The target was the ribonuclease VapC from Halobacteria.

Target sequence: MIFVDSWVWIEFFAADDRWRDAEAVLERIPERGGVVATTVLMEVRYRIGEKFDAERAERVVGTIQRFEELEVVPITADAALTAARLREKYYQRGERELSYADAIHLALAMMTGCETLFSGDPDFEGLDEIETEVI

Starting nanobody, numbered sequentially along the chain: QVQLQESGGGLVQPGGSLRLSCAASGSFRYVPAAGWYRQTPGNQRELVATIFGNGRIEYADSLKGRFTISRENAENTVYLQMNSLKPEDTAIYYCKYIALGRGLTTDDYWGQGTQVTVSS

Here is the predicted structure of the unmutated complex.
């Protein structure tokens, strides 16, 4: 299984400069199985709505949720506390500004047994807990 | 299920103008890109212009300023305004849509092509 960070979904659905690179990640989900957190849905809904409009954002989130090979996992208390420790470990102002949502995504990727976390955010580079592929 | 119909091609004198239209039938869930390519006999199709879902536009460098791509708000029709046409613009012009298929991958959809002939 692979964890697909919000960056990938937003880049793809916004048709931003690297949307083809984002698509290449999404193409792996049918074969490998994909995982996202419910916070990914929140971030995608917010960012697509901000860039375009609420109607498009709702269509995008609906498309993501209907994808069969993708598991949408909720945030448990254990995941939240794990995320807090990961952020304590990795957050450095001006160096690696790992957000609360990014730390949650990392925690859930670990706890669901994902092989790789995919993102375009360099804050995910070189982590000890899981292999990351920053595109 | 997705069909593209080009129109607006034809014969025009050098310096003239044409407006190509590409109408898509059916409903696309997501169209990250649509555009125009052209092809002369014995050559590969070359990019003319692409308009992306976020409104960003790319032109082939040699054509910028003479050609303008645009899209209807509903995203069912893409236009190419071609001005200051030259004999070297003579080609078959193909509409291309990149649209989300049944999964999370996009597919390329091509029209049948419309002939543009610029006679010297």
């Amino acid at each position: 299984m692979i964890f697909v960070d919000s960056w990938v979904w937003i880049e793809f659905f916004a048709a931003d400069d690297r949307w083809r690179d984002a698509e290449a990640v999404l193409e792996r989900i049918p074969e490998r199985g994909g995982v996202v957190a419910t916070t990914v849905l929140m971030e995608v809904r917010y960012r697509i709505g901000e860039k375009f409009d609420a109607e498009r954002a709702e269509r995008v989130v609906g498309t993501i949720q209907r994808f069969e090979e993708l598991e949408v996992v909720p945030i448990t208390a254990d995941a939240a506390l794990t995320a807090a420790r990961l952020r304590e470990k990795y957050y450095q102002r001006g160096e690696r500004e790992l957000s609360y949502a990014d730390a949650i995504h990392l925690a859930l990727a670990m706890m669901t047994g994902c092989e790789t976390l995919f993102s375009g955010d360099p804050d995910f580079e070189g982590l000890d807990e899981i292999e990351t592929e920053v595109i | 299920q997705v069909q593209l119909q080009e129109s607006g091609g034809g014969l025009v004198q050098p310096g003239g103008s044409l407006r190509l239209s590409c109408a898509a039938s059916g409903s696309f869930r997501y169209v990250p890109a649509a555009g125009w390519y052209r092809q002369t006999p014995g050559n590969q199709r070359e990019l003319v212009a692409t308009i992306f879902g976020n409104g960003r536009i790319e032109y082939a460098d040699s054509l910028k300023g003479r050609f303008t791509i645009s899209r209807e708000n509903a995203e069912n029709t893409v236009y190419l305004q071609m001005n200051s046409l030259k004999p070297e613009d003579t080609a078959i012009y193909y509409c291309k849509y990149i649209a989300l298929g049944r999964g999370l991958t996009t597919d390329d959809y091509w029209g049948q092509g419309t002939q543009v002939t610029v006679s010297s």

All structures and effects on binding described here were computed predictions, and none was measured.

The first step was Thr105→Lys in the binder's CDR3. Predicted binding strength was far higher than for the starting design. Threonine had rested against target Glu27; lysine kept that contact and added a salt bridge, while binder Leu104 gained contact with target Leu26. A positive charge probably suited this acidic stretch of helix. The variant became the parent sequence, the design on which further substitutions were made.

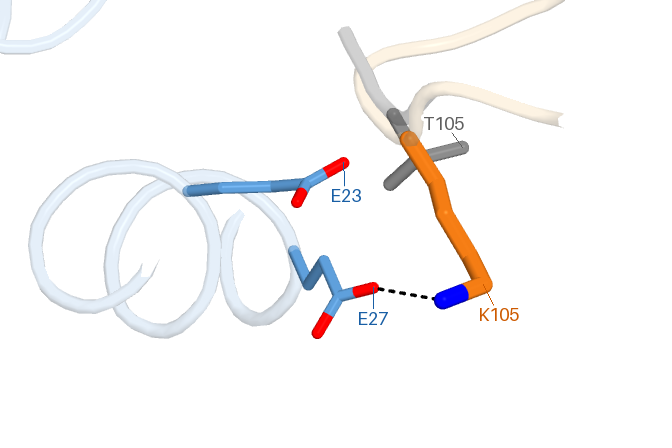
Thr105→Lys beside target Glu23 and Glu27, with the old side chain gray, the new one orange and the target's residues blue. These views use one predicted model apiece and draw its polar contacts as dashes; the description keeps to bonds found in a majority of the models.

Next came Tyr30→Val and Pro32→Phe in CDR1. Computed affinity worsened, and the parent sequence stayed. Tyrosine had lain against target Phe12 and Phe13 and hydrogen-bonded to their backbone and that of Ala15, whereas valine only grazed the target. Phenylalanine kept proline's contact with target Trp19 and added Phe12 and Ala15, apparently too little compensation.

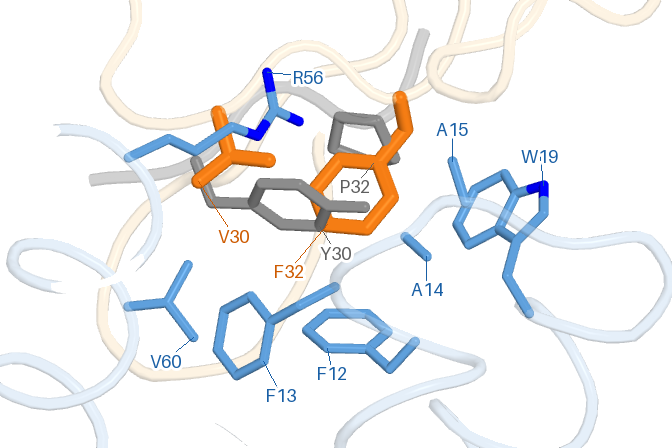
Tyr30→Val and Pro32→Phe with target Phe12, Phe13, Ala15 and Trp19.

Between the parent sequence and a variant with Tyr30→Met and Gly103→Tyr, the parent was by far the better predicted binder. Methionine preserved the contacts with target Phe12 and Phe13 but not the backbone hydrogen bonds. In CDR3, the new tyrosine leaned on target Phe67, which glycine had hardly reached. Hydrophobic contact alone seemed insufficient at position 30, although either substitution could have done harm.

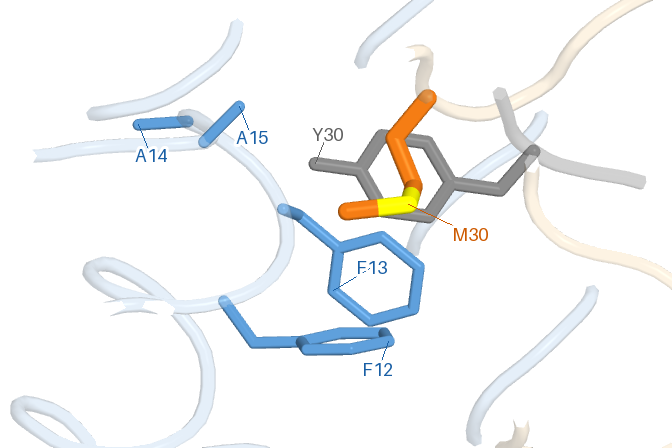
Tyr30→Met with target Phe12, Phe13 and Ala15.

Tyr30→Ile, made alone, was expected to bind much more weakly than the parent sequence. Isoleucine still touched target Phe13 but lost Phe12 and the backbone hydrogen bonds. New contacts elsewhere, including binder Ile98 against target Trp19, did not make up the difference. This step isolated position 30 and suggested that tyrosine's combination of ring and hydroxyl mattered.

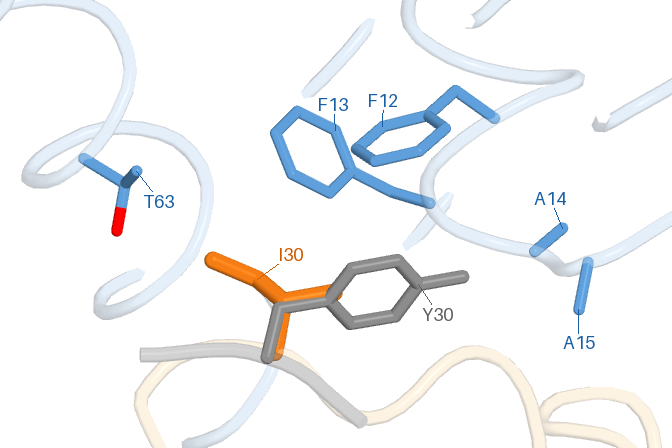
Tyr30→Ile with target Phe12, Phe13, Ala15 and Thr63.

After Tyr30→Asp and Thr106→Val, the binder was predicted to bind far more loosely. It could not be placed reliably, so its contacts were unknown. In the parent sequence, Thr106 of CDR3 touched target Phe12 and hydrogen-bonded to Arg20 and Glu23. Valine has a similar shape without the hydroxyl, a plausible cost on top of losing the tyrosine.

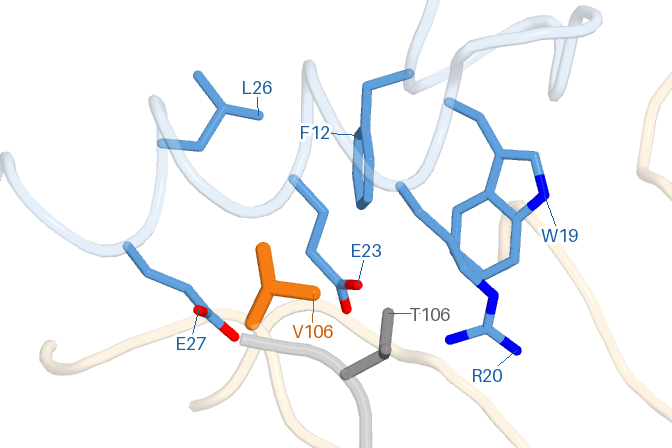
Thr106→Val with target Phe12, Arg20 and Glu23.

With Lys105→Asn and Thr106→Ser, modelled binding strength fell far below that of the parent sequence. Again no dependable arrangement emerged. Neutral asparagine could not have kept the salt bridge to target Glu27, and serine lacks the methyl group that may have helped threonine fit against target Phe12.

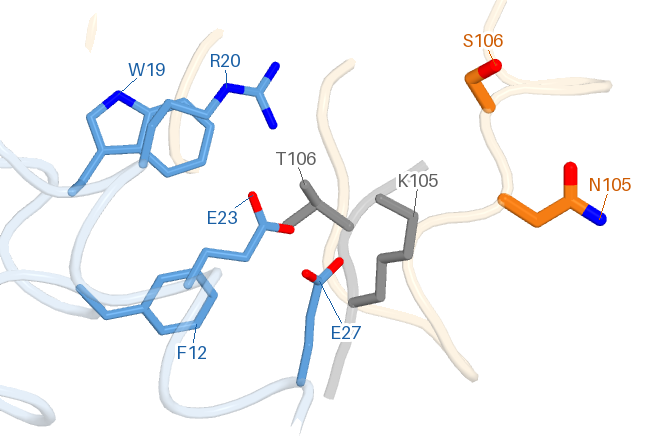
Lys105→Asn and Thr106→Ser, overlaid on the earlier design's pose, with target Phe12, Arg20, Glu23 and Glu27.

The following step combined Tyr30→Lys and Leu104→Ile. Predicted affinity dropped sharply, and the binder's position was uncertain. Leucine had occupied a hydrophobic patch formed by target Leu26, Ile29 and Phe67. Isoleucine branches closer to the backbone and might have fitted differently, but losing Tyr30 could have been explanation enough.

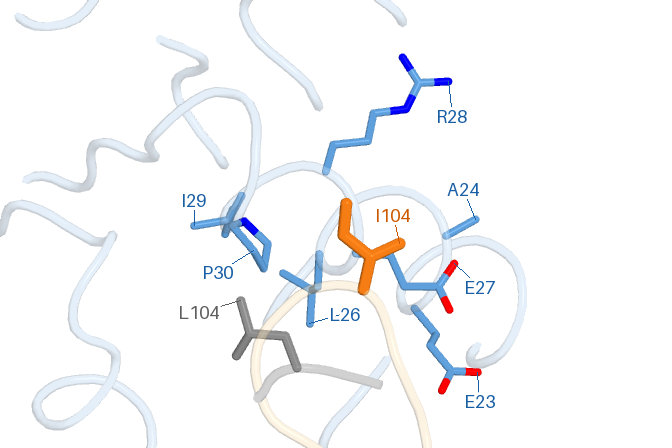
Leu104→Ile, overlaid on the earlier design's pose, near target Leu26, Ile29 and Pro30.

When Tyr30→Arg with Leu104→Phe was set against the parent sequence, the parent was computed to bind much better. The variant gave no trustworthy complex to inspect. Arginine would have brought a flexible, charged chain to where the tyrosine ring met target Phe12 and Phe13, and the effect of phenylalanine could not be read separately.

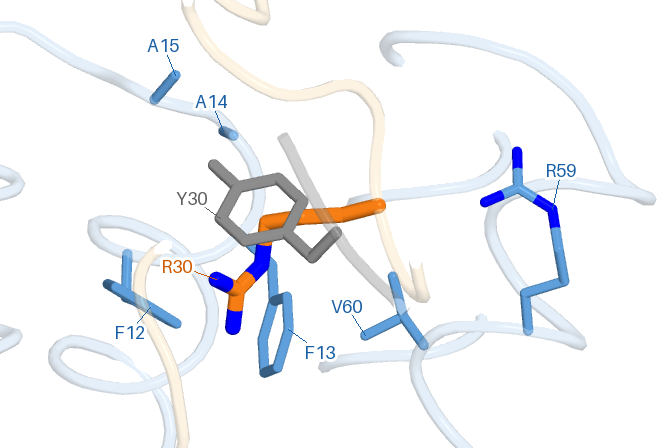
Tyr30→Arg, overlaid on the earlier design's pose, with target Phe12, Phe13 and Arg59.

A variant carrying Tyr30→Asp and Leu104→Phe was expected to show far weaker binding than the parent sequence. Aspartate formed a salt bridge with target Arg59 but gave up tyrosine's packing and hydrogen bonds. Phenylalanine kept target Leu26 and Phe67 and exchanged Ile29 for Trp9 and Phe13. Those were reasonable partners for an aromatic ring, so position 30 was the likelier problem.

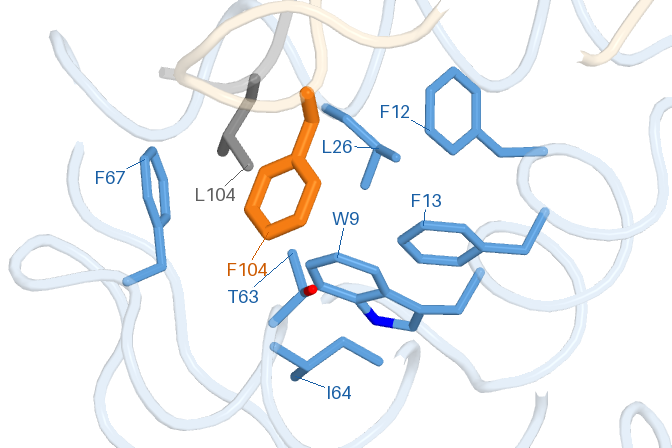
Leu104→Phe with target Trp9, Phe13, Leu26 and Phe67.

After Gly53→Val and Leu104→Phe, the binder was predicted to bind tighter. In CDR2, glycine had only skimmed the target, whereas valine settled against target Phe52. Phenylalanine retained leucine's contacts with target Leu26, Ile29 and Phe67 and extended to Pro30 and Glu69. Both plausibly buried more nonpolar surface, though neither was tested alone. They joined Lys105 in the new parent sequence, showing that a substitution found in losing pairs could still belong to a winning one.

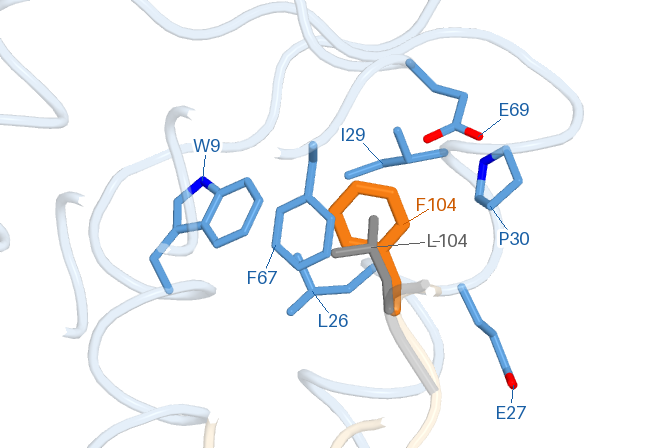
Leu104→Phe with target Leu26, Ile29, Pro30, Phe67 and Glu69.

For Tyr30→Phe with Arg56→Tyr, computed binding strength was much lower than for the updated parent sequence. No reliable placement was found. The pair removed both the hydroxyl that had bonded to the target's backbone and the salt bridge from Arg56 in the binder's CDR2 to target Asp17, so the loss could not be assigned to the hydroxyl alone.

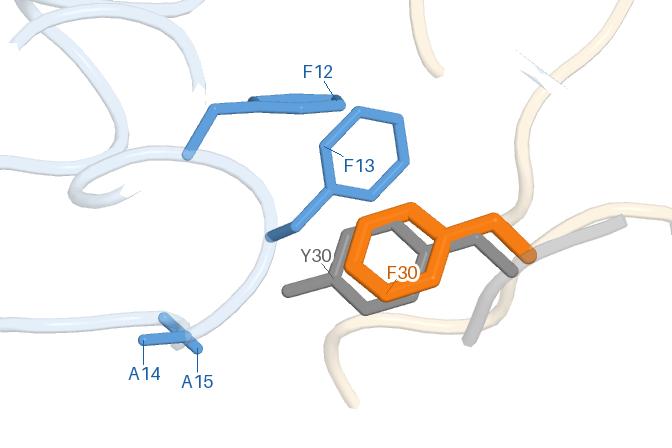
Tyr30→Phe with target Phe12, Phe13, Ala14 and Ala15.

Tyr30→Ile was then paired with Val53→Ser. Modelled affinity worsened greatly. Of tyrosine's partners, isoleucine again kept only target Phe13. Serine traded valine's contact with target Phe52 for a hydrogen bond to the backbone of target Ala14, which did not rescue a substitution already unfavorable by itself.

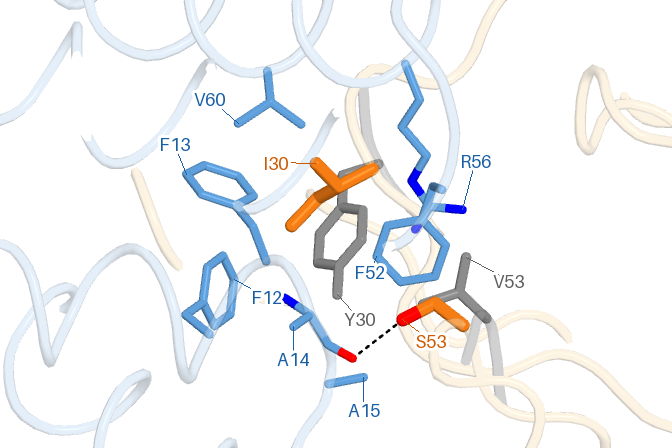
Tyr30→Ile and Val53→Ser with target Phe13, Ala14 and Phe52.

Of the parent sequence and a variant with Tyr30→Arg and Phe52→Ile, the parent was the stronger predicted binder by a wide margin. The variant's position was too uncertain to reveal contacts. The binder's own Phe52, in CDR2, had rested on target Trp19, so this step removed aromatic side chains from both CDR1 and CDR2.

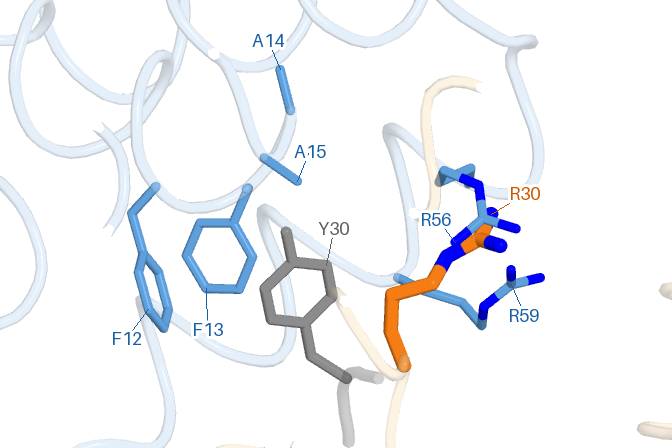
Tyr30→Arg, overlaid on the earlier design's pose, with target Phe12, Phe13, Arg56 and Arg59.

The variant with Pro32→Ile and Arg56→Lys was expected to bind more strongly than the parent sequence. Isoleucine kept proline's contact with target Trp19 and added Phe12, while lysine merely brushed target Asp17, giving up arginine's salt bridge. Binder Tyr30 lost its hold on target Phe12 but met Val60, and binder Asn54 gained a hydrogen bond to the backbone of target Ala14. Better hydrophobic filling may have outweighed the lost charge pair, but the contributions were not separated. Both substitutions were carried forward.

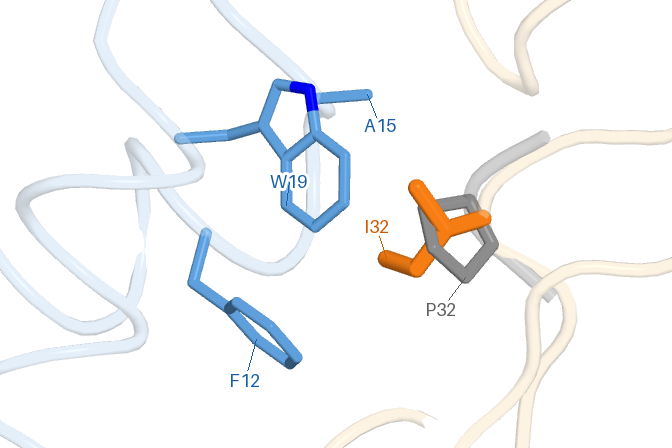
Pro32→Ile with target Phe12, Ala15 and Trp19.

After Leu100→Tyr in CDR3, the binder was predicted to hold far more loosely than this new parent sequence. Leucine had sat against target Phe12; tyrosine lay against Thr63 and Phe67 instead, and binder Thr106 lost its hydrogen bond to target Arg20. The larger ring probably did not fit leucine's space and disturbed the loop.

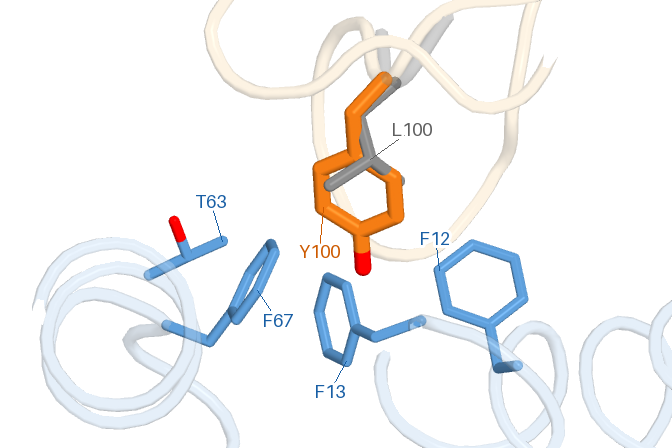
Leu100→Tyr with target Phe12, Thr63 and Phe67.

With Val53→Glu and Lys56→Tyr, modelled binding strength was far below that of the parent sequence. Glutamate made a salt bridge to target Arg56 but surrendered valine's packing against that residue and target Phe52. Tyrosine found no lasting partner in place of lysine's faint contact with target Asp17. Binder Phe52 and Asn54 also lost contacts, suggesting a poorer fit across CDR2.

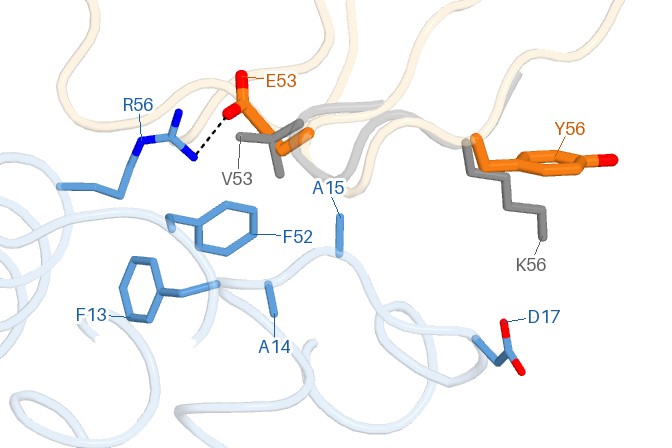
Val53→Glu and Lys56→Tyr with target Asp17, Phe52 and Arg56.

Another step introduced Asn54→Lys in CDR2. Computed affinity fell steeply. Lysine stayed against target Ala15 and Phe52 and formed salt bridges with Asp16 and Asp17, but asparagine's hydrogen bonds to the backbone of target Ala14 and Ala15 disappeared. Those bonds were apparently worth more, perhaps because charged groups pay heavily for shedding water.

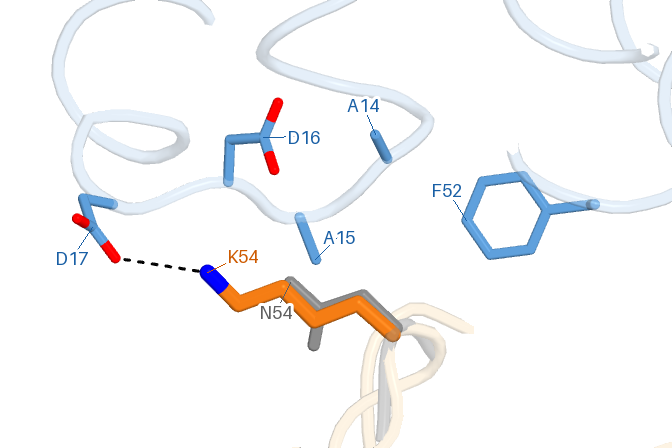
Asn54→Lys with target Ala14, Ala15, Asp16 and Asp17.

Comparing Tyr30→His plus Leu100→Ile with the parent sequence, the predictions made the parent the better binder. Histidine remained against target Phe13 and Val60 but hydrogen-bonded to target Thr63, where tyrosine had bonded to target Arg56 and the Phe13 backbone. Isoleucine kept target Phe12 and added Phe13. Binder Asn54 lost its bond to target Ala14 and its packing, which may have contributed to the decline.

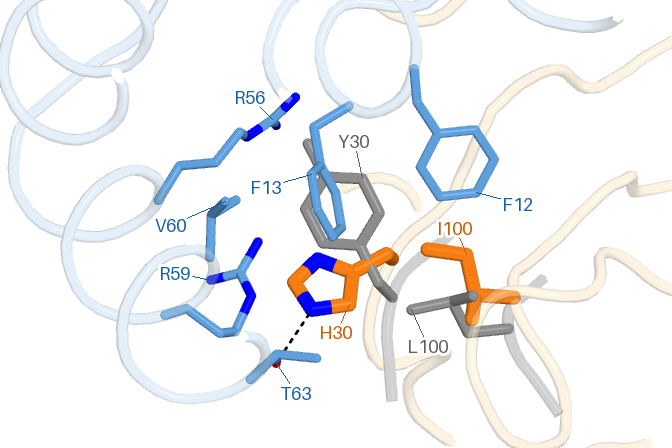
Tyr30→His and Leu100→Ile with target Phe12, Phe13, Val60 and Thr63.

The best design overall carried Pro32→Ile, Gly53→Val, Arg56→Lys, Leu104→Phe and Thr105→Lys. Its interface was modelled with confidence, and its predicted binding was far better than that of the starting nanobody.

Final sequence: QVQLQESGGGLVQPGGSLRLSCAASGSFRYVIAAGWYRQTPGNQRELVATIFVNGKIEYADSLKGRFTISRENAENTVYLQMNSLKPEDTAIYYCKYIALGRGFKTDDYWGQGTQVTVSS

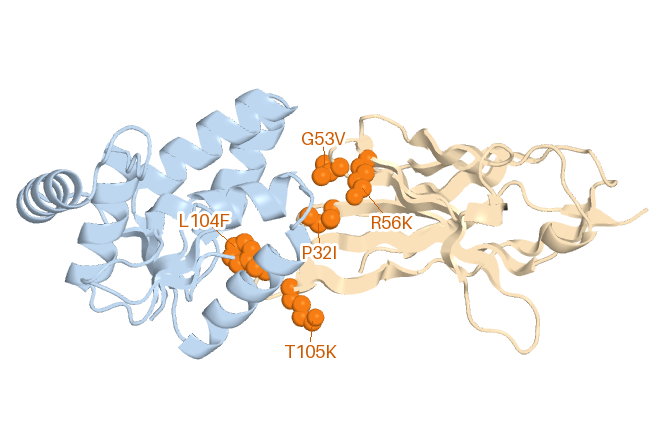
The final complex, with the target pale blue, the binder pale orange and the side chains that differ from the start as orange spheres.

The predictions favored a binder that covered the target's aromatic surface with well-fitted hydrophobic side chains: Ile32 against target Phe12 and Trp19, Leu100 against target Phe12, Phe52 against target Trp19, Val53 against target Phe52, and Phe104 against target Trp9, Leu26 and Phe67. Support for Ile32, Val53 and Phe104 came only from paired substitutions. They also favored side chains able to hydrogen-bond to the target's backbone from Phe13 to Ala15, namely tyrosine at binder position 30 and asparagine at 54. In CDR3, the preference was for a positive charge at 105 facing target Glu27, with Thr106 retained for its bonds to target Arg20 and Glu23. Binder Glu75, in the framework, paired with target Arg56 and Arg59 but was never varied.

The predictions argued against replacing Tyr30, since every variant lacking it fared worse, and against tyrosine at 100 or lysine at 54. Less directly, they disfavored polar residues at 53 and changes at 106. New salt bridges did not pay when they displaced packing or backbone hydrogen bonds; the one that helped was added with the existing contact intact.